# Shaping a nanobody against a Limnobaculum DUF3718 protein

The target, a DUF3718 domain-containing protein from Limnobaculum: MRAMKIFLMLGALSCSAGAMATSVEQSCLDYGKKMMKNNPDMVALLKQAKIDSSSVIIERFEGKVGKQPVSTEVTAKINSAQEKLGAIFCLVNNDSPLYFHYFSVEE

The starting nanobody: QVQLAESGGGLVQPGGSLRLSCSASGGFFSLYPMGWYRQAPGKQRELVASISNPVIGRTNYADSVKGRFTISRDNVEKRVYLEMNNLKPEDTAVYYCNARRGGDEYWGQGTQVTVSS

Backbone model:
Amino acid sequence: MRAMKIFLMLGALSCSAGAMATSVEQSCLDYGKKMMKNNPDMVALLKQAKIDSSSVIIERFEGKVGKQPVSTEVTAKINSAQEKLGAIFCLVNNDSPLYFHYFSVEE
Amino acid sequence: QVQLAESGGGLVQPGGSLRLSCSASGGFFSLYPMGWYRQAPGKQRELVASISNPVIGRTNYADSVKGRFTISRDNVEKRVYLEMNNLKPEDTAVYYCNARRGGDEYWGQGTQVTVSS
């Protein structure tokens, strides 16, 4: 008697096909690509990067970047298909990254 | 998996100095805020000093050690230090190194500091 489980699932996937928001960790990586635009080697590294979703840590942070308040600190490990690439770090205000830093695998 | 090991404890006279060291292995050391805690016999473990990741660069101290203790980190050697000056008998405790971020938390085995004449 497993037909009821299939019946209950048919609508959920269709209804959730709407808008998908970019995760804060993906916004962090995208911000990093922008901030590093004048460093071609760093941009190339970050463009091949995939976030290890199990490594994502999002925590409260009390501070400022310039005069803007920051409420969130985000870190995540990044990989390519072939190797570990290191980690990314962001300070975020209301889902907007304001600061980006890259840690190499040696760090 | 982060592994922590403390060293540098010992017996000193009041007014003396000690430098504790904590070596870390595994994980991305630079991502972890680090701390020193202490536990005296019959008391609960208490925070002594903490240091954020190297990007933030913040330190915090318990009121009882401000001006006497200094926490620092060496991210190349993956070590955290506690420089303890003007030691007092009430500083006698087992000192523990700690790394914590998100749901992950790691402790060393501890190093004894005894301040006695």
């Amino acid at each position: 008697m497993r037909a009821m489980k299939i019946f209950l699932m048919l609508g959920a996937l269709s209804c959730s096909a709407g808008a998908m928001a970019t995760s804060v960790e993906q916004s962090c990586l995208d911000y990093g690509k922008k901030m590093m635009k004048n460093n071609p080697d760093m941009v190339a590294l970050l463009k091949q990067a995939k976030i290890d979703s199990s490594s994502v840590i999002i925590e409260r942070f009390e501070g400022k970047v310039g005069k803007q308040p920051v409420s969130t600190e985000v870190t995540a490990k990044i990989n390519s298909a072939q190797e570990k690439l290191g980690a990314i770090f962001c300070l975020v205000n209301n889902d907007s990254p304001l600061y980006f830093h890259y840690f190499s695998v040696e760090e | 998996q982060v592994q922590l090991a403390e060293s540098g404890g010992g017996l000193v006279q009041p007014g003396g100095s000690l430098r504790l060291s904590c070596s870390a292995s595994g994980g991305f050391f630079s991502l972890y805020p680090m701390g020193w805690y202490r536990q005296a016999p019959g008391k609960q473990r208490e925070l002594v000093a903490s240091i954020s990741n190297p990007v933030i660069g913040r330190t915090n101290y318990a009121d009882s050690v401000k001006g006497r203790f200094t926490i620092s980190r060496d991210n190349v050697e993956k070590r955290v230090y506690l420089e303890m000056n003007n030691l007092k008998p009430e500083d006698t405790a087992v000192y523990y190194c700690n790394a914590r971020r998100g749901g992950d938390e790691y402790w060393g085995q501890g190093t004894q500091v005894t301040v006695s004449s």

The site lies mostly on the target's β-strands, where hydrophobic Ile57, Ala87, Phe89 and Phe103 share the surface with polar Glu73, Thr75 and Lys77. It extends onto the target's C-terminal tail, which ends at Glu107. All three of the nanobody's binding loops, CDR1, CDR2 and CDR3, take part.

Every structure here is a prediction, and every outcome is computed from the modelled interface rather than measured. Each variant is built on the best design so far, called the reference, and compared with it. Substitutions always refer to the binder, and numbering runs sequentially along each chain, without an antibody scheme.

## CDR2 and CDR3 on the strands

What does N53H/P54V/R101Y do? In CDR2, Asn53 grazes target Glu73 and Phe89, and Pro54 grazes target Phe103. In CDR3, Arg101 lies against target Ile57 and Thr75, hydrogen-bonds to the latter and forms salt bridges with Glu59 and Glu73.

Result: The variant scores above the starting design and becomes the reference. Binder His53 hydrogen-bonds to target Glu73 and rests against Phe89 and Phe103, while binder Val54 stays peripheral. The new Tyr101 gives up the salt bridges but covers target Ser55, Ile57, Thr75 and Lys77, with hydrogen bonds to Thr75 and the backbones of Ser55 and Ala76. Rings that both pack and hydrogen-bond may suit this mixed surface, though no single substitution can take the credit.

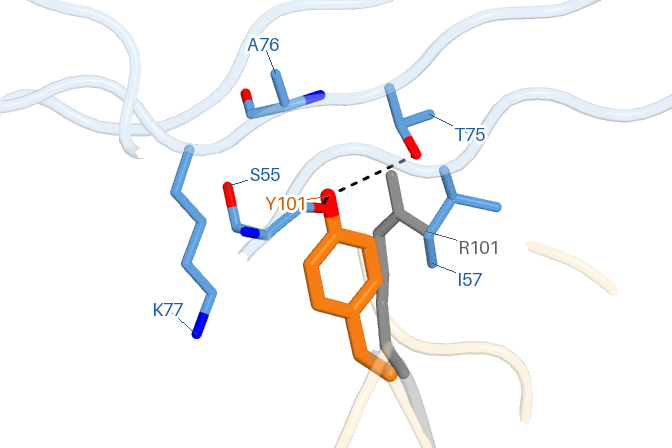
R101Y near target Ser55, Ile57, Thr75, Ala76 and Lys77, with the old binder laid onto the new pose, the old side chain gray, the new one orange and the target blue. In every panel, a dashed line is a polar contact in that particular model; the discussion ignores those that don't recur across predictions.

## CDR1 and its surroundings

How does F28I fare? Binder Phe28 nestles against target Lys77, Gly86 and Val105, and its backbone hydrogen-bonds to that of Val105.

Result: Predicted binding is far weaker, and the complex cannot be modelled with confidence. There are no reliable new contacts to read, but a smaller, branched side chain may be a poor stand-in for the flat ring.

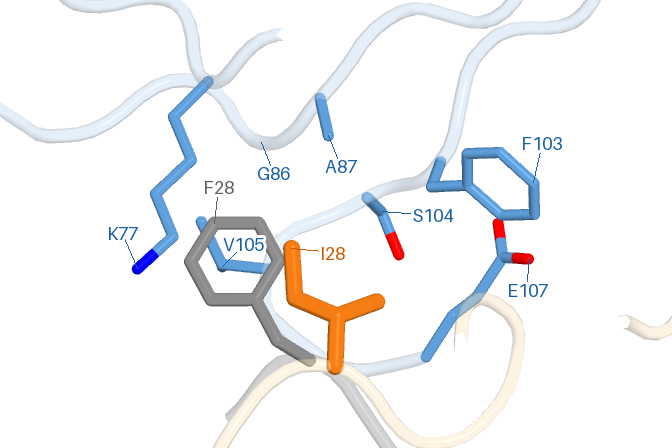
F28I among target residues including Lys77, Gly86 and Val105.

What about P33S? Pro33 in CDR1 has no consistent contact with the target.

Result: It scores above the reference and is carried forward. Ser33 makes no steady contact either, and the binder loses Leu31's packing against target Thr75, along with hydrogen bonds from Tyr32 to target Lys77 and Tyr101 to target Thr75. The contacts do not explain the gain.

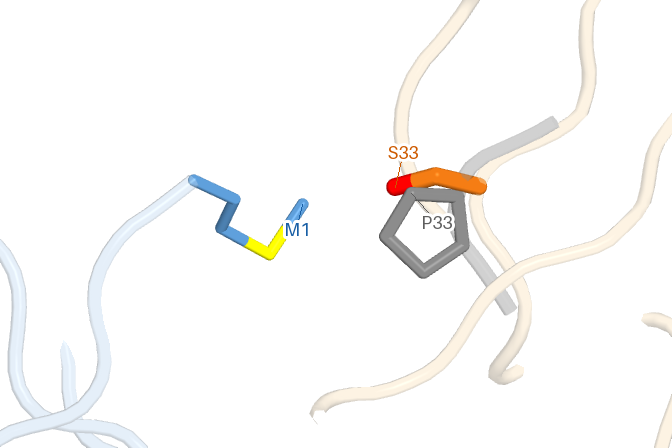
P33S, drawn with target Met1.

What follows from G27N/R100G? Gly27 in CDR1 only brushes target Val105 and Glu107, and Arg100 in CDR3 has no lasting partner on the target.

Result: Predicted binding is stronger, so both substitutions join the reference. Binder Asn27 now leans on target Val105, while binder Gly100 makes no steady contact. The extra packing on the tail may help, but so might a change in CDR3 flexibility.

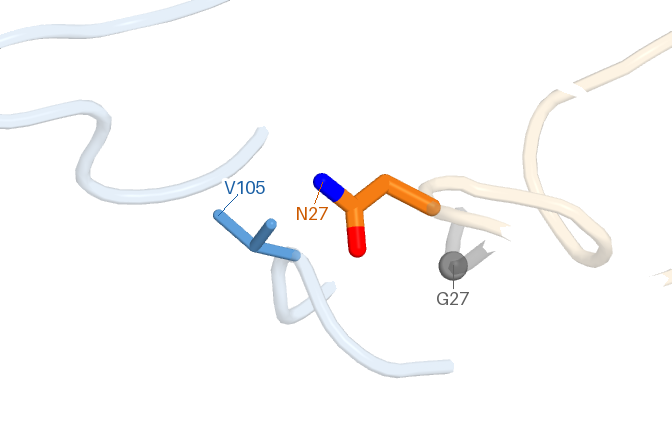
G27N beside target Val105.

## Around target Glu73 and Lys77

What happens with H53Y? Binder His53 hydrogen-bonds to target Glu73 and sits against Phe89 and Phe103.

Result: The variant scores far below the reference. Tyr53 still bonds to target Glu73 and touches Phe89, but no longer packs against Phe103, and binder Tyr101 loses its packing with target Ser55. The longer ring probably cannot satisfy the acid and both aromatic neighbours at once.

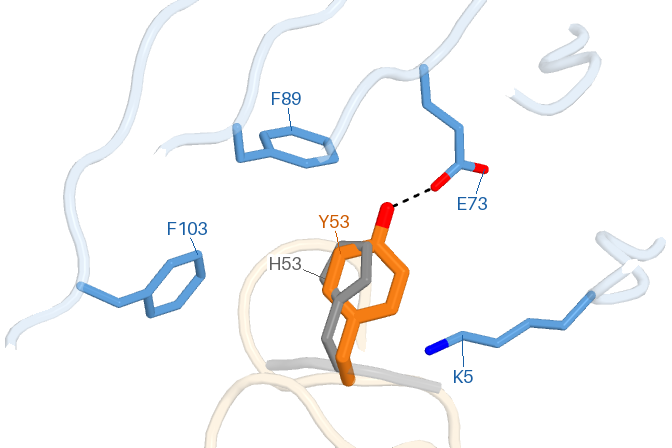
H53Y with target Lys5, Glu73, Phe89 and Phe103.

How does F28G/F29Y/Y101F compare? Binder Phe28 contacts target Lys77, Gly86 and Val105, and binder Phe29 skims target Glu107. Binder Tyr101 spans target Ser55, Ile57, Thr75 and Lys77, bonding to the Ser55 backbone.

Result: Predicted binding is much weaker. Tyr29 gains a backbone hydrogen bond with target Glu107, but Gly28 hardly reaches the tail, and Phe101 lets go of target Ser55. Removing the ring at 28 and the hydroxyl at 101 could each contribute.

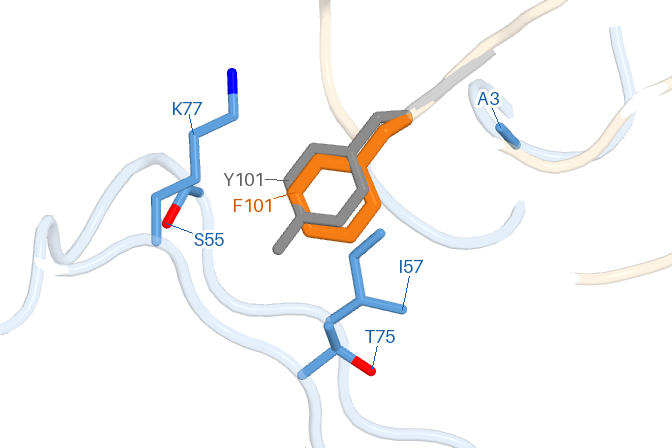
Y101F near target Ser55, Ile57, Thr75 and Lys77, with the old binder laid onto the new pose.

## The end of the target's tail

What does S30K change? Ser30 in CDR1 sits against target Phe103 and Glu107, and both its backbone and its hydroxyl hydrogen-bond to the Glu107 backbone.

Result: It scores far below the reference. Lys30 forms a salt bridge with target Glu107 but loses the side-chain bond to that residue's backbone. The binder's framework Lys78 also loses its hydrogen bond to the backbone of target Glu106. Pairing charges seems a poor exchange for serine's short, precisely placed bond.

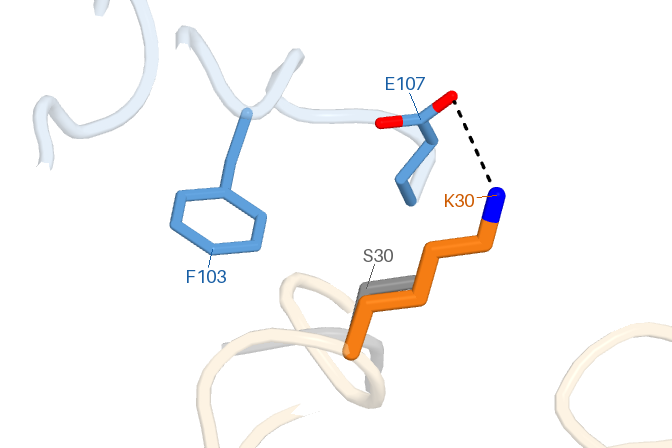
S30K beside target Phe103 and Glu107.

And S30V/R58L/D104Q? Binder Ser30 holds target Glu107, while Arg58 in CDR2 and Asp104 in CDR3 only graze target Phe61 and Lys77, respectively.

Result: Predicted binding weakens sharply. Val30 keeps the packing and the backbone pairing with target Glu107 but has no hydroxyl to offer, and neither Leu58 nor Gln104 steadily contacts the target. The missing hydroxyl is a plausible cause, although the other substitutions may share the blame.

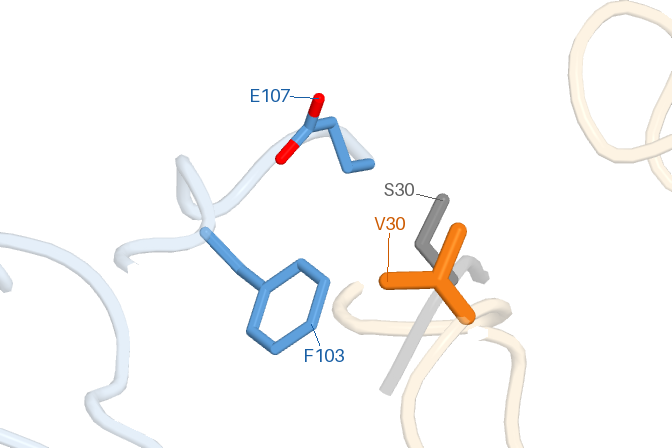
S30V with target Phe103 and Glu107.

What about S30I alone? It puts a branched hydrocarbon where the binder's serine meets target Phe103 and Glu107.

Result: This variant falls far below the reference. Ile30 touches both residues and retains the backbone pairing, but the side-chain hydrogen bond is gone. Binder Leu31 also slips off target Lys77, and binder His53 off target Phe103. Hydrophobic bulk apparently cannot replace the polar contact.

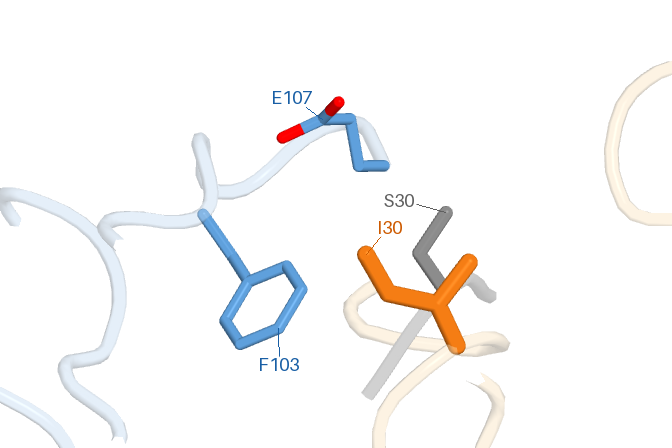
S30I next to target Phe103 and Glu107.

## The patch around target Ser55 and Ile57

How does N27L/H53N/Y101F do? Binder Asn27 rests on target Val105, binder His53 joins target Glu73, Phe89 and Phe103, and binder Tyr101 bonds to the backbone of target Ser55.

Result: Predicted binding is far weaker. Leu27 preserves the contact with target Val105, but Asn53 only skims target Glu73 and Phe89. Phe101 keeps target Ile57, Thr75 and Lys77 while losing Ser55. The losses at 53 and 101 look the likelier causes, though they cannot be separated.

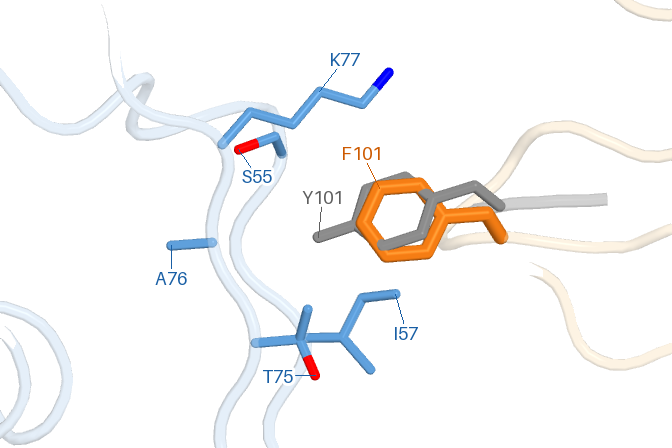
Y101F with target Ser55, Ile57, Thr75, Ala76 and Lys77.

What comes of F28W/S30F/Y101W? It enlarges binder Phe28 beside target Gly86 and Val105, binder Ser30 beside target Glu107, and binder Tyr101 over target Ser55 and Ile57.

Result: The variant scores far below the reference. Trp28 adds contact with target Ala87, and Trp101 keeps the tyrosine's packing partners and bonds to target Thr75. Yet the side-chain hydrogen bonds to the backbones of target Glu107 and Ser55 both disappear, suggesting that more aromatic surface does not make up for them.

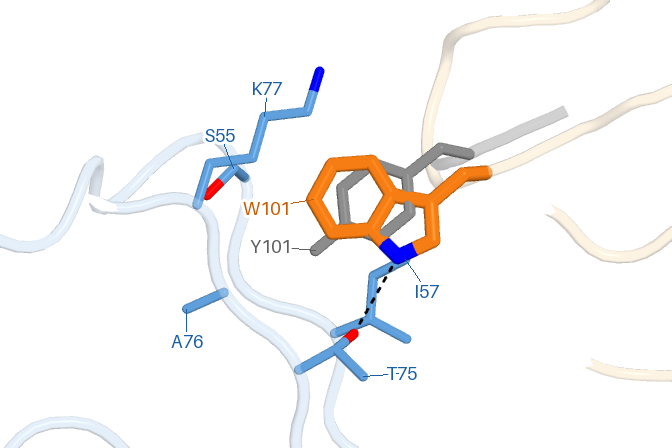
Y101W among target Ser55, Ile57, Thr75, Ala76 and Lys77.

What is the effect of Y101L? The binder's tyrosine lies across target Ser55, Ile57, Thr75 and Lys77, with its hydroxyl bonded to the Ser55 backbone.

Result: Predicted binding is much weaker. Of those partners, Leu101 retains only target Ile57. Leucine probably lacks both the reach to cover this patch and the polar tip to fasten at its edge.

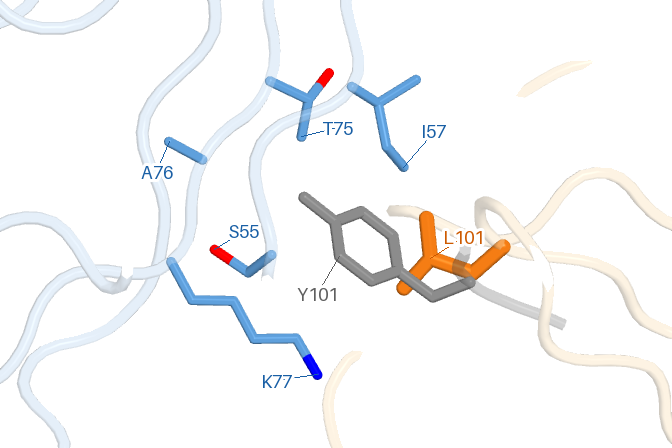
Y101L near target Ser55, Ile57, Thr75, Ala76 and Lys77.

## CDR1 and CDR2 around target Phe103

How does S30V/Y32D/V55I fare? Binder Ser30 bonds to target Glu107, and binder Tyr32 lightly touches target Lys77. Val55 in CDR2 sits against an aromatic cluster of target Phe89, Tyr99, His101 and Phe103.

Result: It scores far below the reference, with no dependable placement of the binder. Losing the serine hydroxyl may play a part, but there are no trustworthy contacts to show which substitution matters.

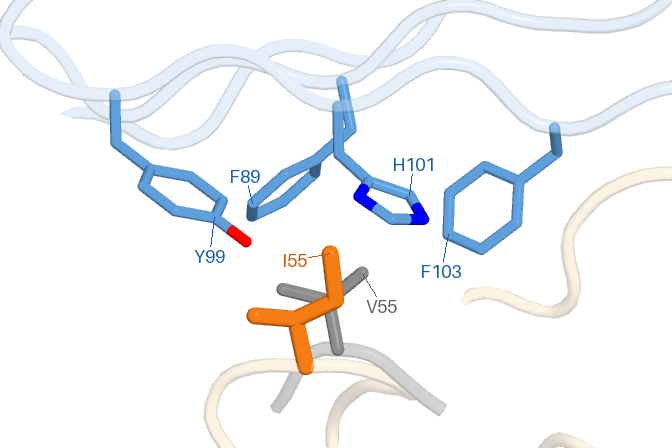
V55I with target Phe89, Tyr99, His101 and Phe103.

What does V55F do? It puts a ring where the binder's valine meets target Phe89, Tyr99, His101 and Phe103.

Result: Predicted binding drops steeply. Phe55 touches the same residues, but binder His53 loses its packing against target Phe103 as binder Val54 gains it. The larger side chain may shift how CDR2 is seated.

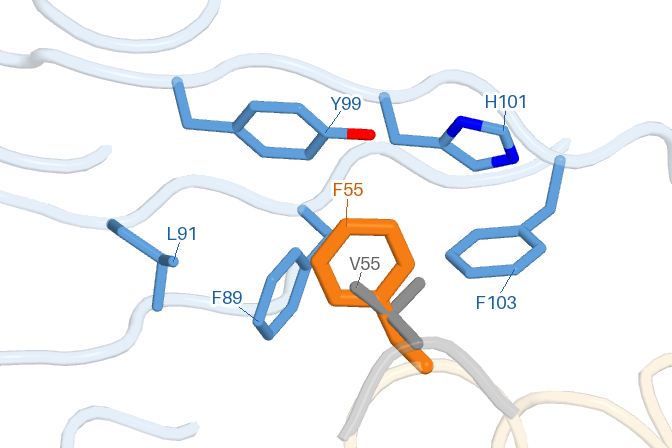
V55F among target Phe89, Leu91, Tyr99, His101 and Phe103.

And L31F? Leu31 in CDR1 fits against target Lys77, Ala87 and Phe103.

Result: The variant lands far below the reference. Phe31 keeps those neighbours and adds target Thr75. However, binder Phe28 and Tyr101 both lose target Lys77, and binder His53 loses its bond to target Glu73. The ring seems to gain contact by crowding the surrounding interface.

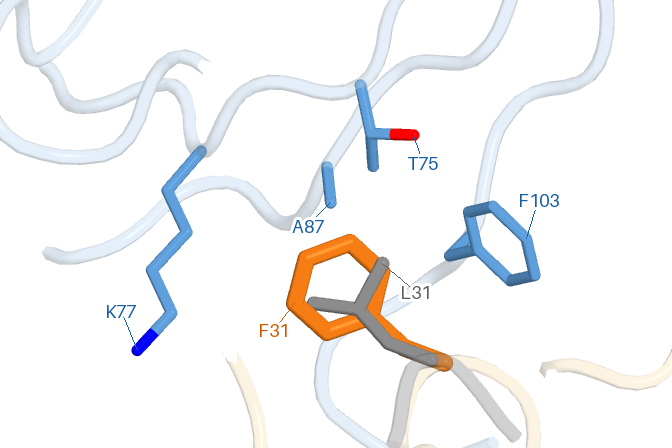
L31F with target Thr75, Lys77, Ala87 and Phe103.

What happens with N27G/S30I/S33P? Within CDR1, Asn27 touches target Val105, the binder's Ser30 holds target Phe103 and Glu107, and its Ser33 has no steady partner.

Result: Predicted binding is far weaker, and the pose is too uncertain to interpret. The outcome fits earlier variants, since S30I fares badly alone and S33P undoes a favorable change. The share of N27G is unknown.

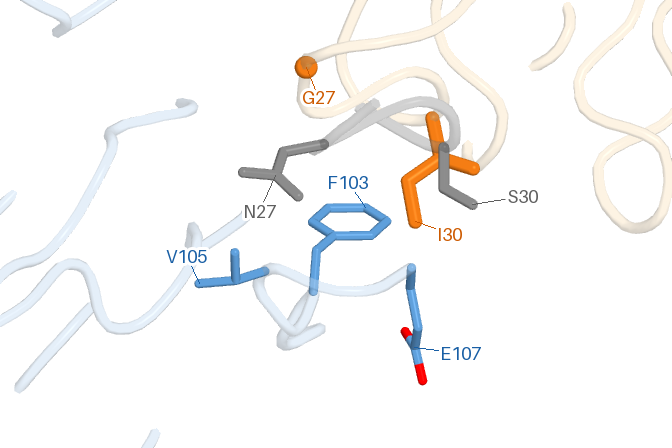
S30I and N27G near target Phe103, Val105 and Glu107.

How does S30G/D104L compare? Binder Ser30 contacts target Phe103 and Glu107, while binder Asp104 just reaches target Lys77.

Result: It scores far below the reference. Gly30 retains only the backbone pairing with target Glu107, and Leu104 makes no consistent contact. Small size alone seems insufficient at position 30, although D104L may contribute.

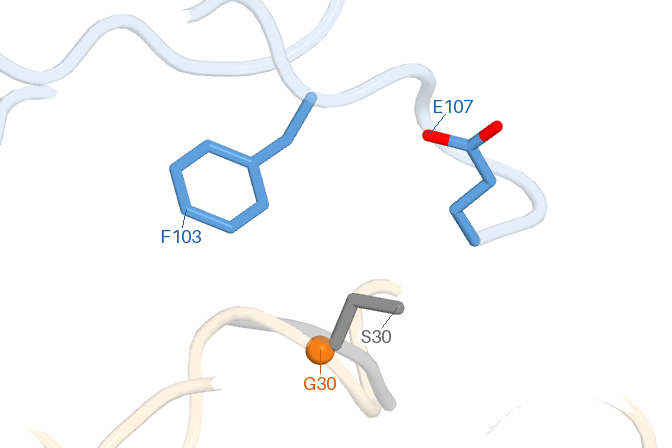
S30G beside target Phe103 and Glu107.

What about F28Y/L31Y/I56V? Binder Phe28 and Leu31 share target Lys77 and also reach target Val105 and Phe103, respectively. Ile56 in CDR2 rests against target Phe61 and Phe89.

Result: Predicted binding is weaker. Each new residue keeps the old partners, with Tyr28 adding target Lys84 and Tyr31 adding target Thr75. Binder Tyr101, however, loses target Ser55 and Lys77. This echoes L31F and suggests that a ring at 31 disturbs CDR3, though that substitution is not isolated here.

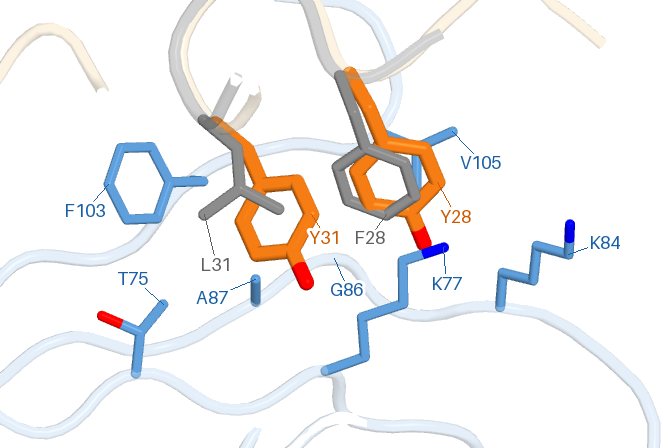
F28Y and L31Y among target residues including Thr75, Lys77, Lys84, Phe103 and Val105.

What does V55Y bring? Binder Val55 presents a compact, nonpolar side chain to target Phe89, Tyr99, His101 and Phe103.

Result: The variant scores far below the reference. Tyr55 keeps only target Phe89 and Tyr99, and binder His53 again loses target Phe103. As with V55F, a ring appears too bulky for this spot.

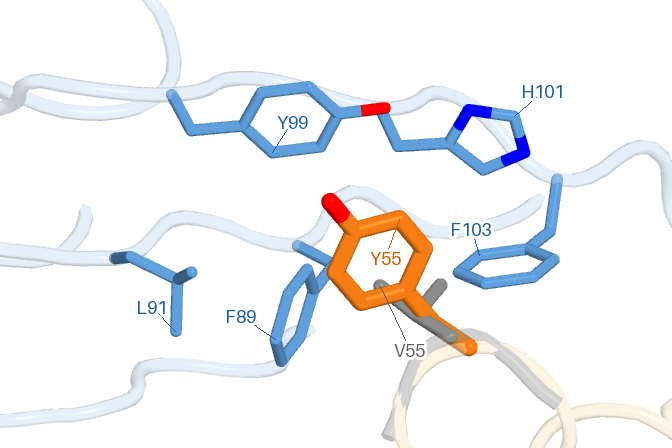
V55Y with target Phe89, Leu91, Tyr99, His101 and Phe103.

## The whole interface

The best design carries G27N/P33S/N53H/P54V/R100G/R101Y. It scores far above the starting nanobody, and its interface is predicted with confidence.

Its sequence: QVQLAESGGGLVQPGGSLRLSCSASGNFFSLYSMGWYRQAPGKQRELVASISHVVIGRTNYADSVKGRFTISRDNVEKRVYLEMNNLKPEDTAVYYCNAGYGGDEYWGQGTQVTVSS

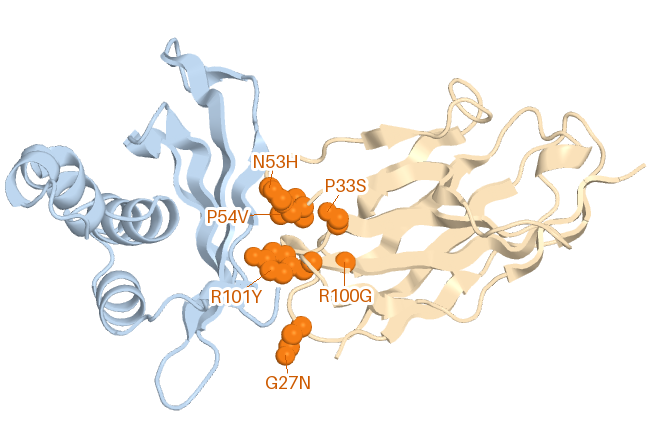
The final complex, with the target pale blue, the binder pale orange and side chains that differ from the start as orange spheres.

Along the target's tail, the predictions favor a CDR1 that pairs backbone to backbone with target Val105 and Glu107. Phenylalanine at binder position 28 supplies a flat ring, and serine at 30 adds a hydroxyl bond to the Glu107 backbone. Leucine at 31 fits against target Lys77, Ala87 and Phe103. Binder Asn27 and framework Lys78 also contact the tail, while serine at 33 is preferred to proline for reasons the contacts leave open.

On the strands, the predictions favor rings that can also hydrogen-bond: histidine at binder position 53 for target Glu73, Phe89 and Phe103, and tyrosine at 101 for target Ser55, Ile57, Thr75 and Lys77. The target's aromatic cluster is best met by a compact valine at binder position 55, with binder Ile56 covering target Phe61 and Phe89.

The changes to avoid, by these predictions, are removing the ring at binder position 28 or 101, replacing Ser30, enlarging His53 to tyrosine, and putting aromatic side chains at 31 or 55. A residue that gains contacts of its own can still cost its neighbours theirs, so each substitution is best judged across the whole interface.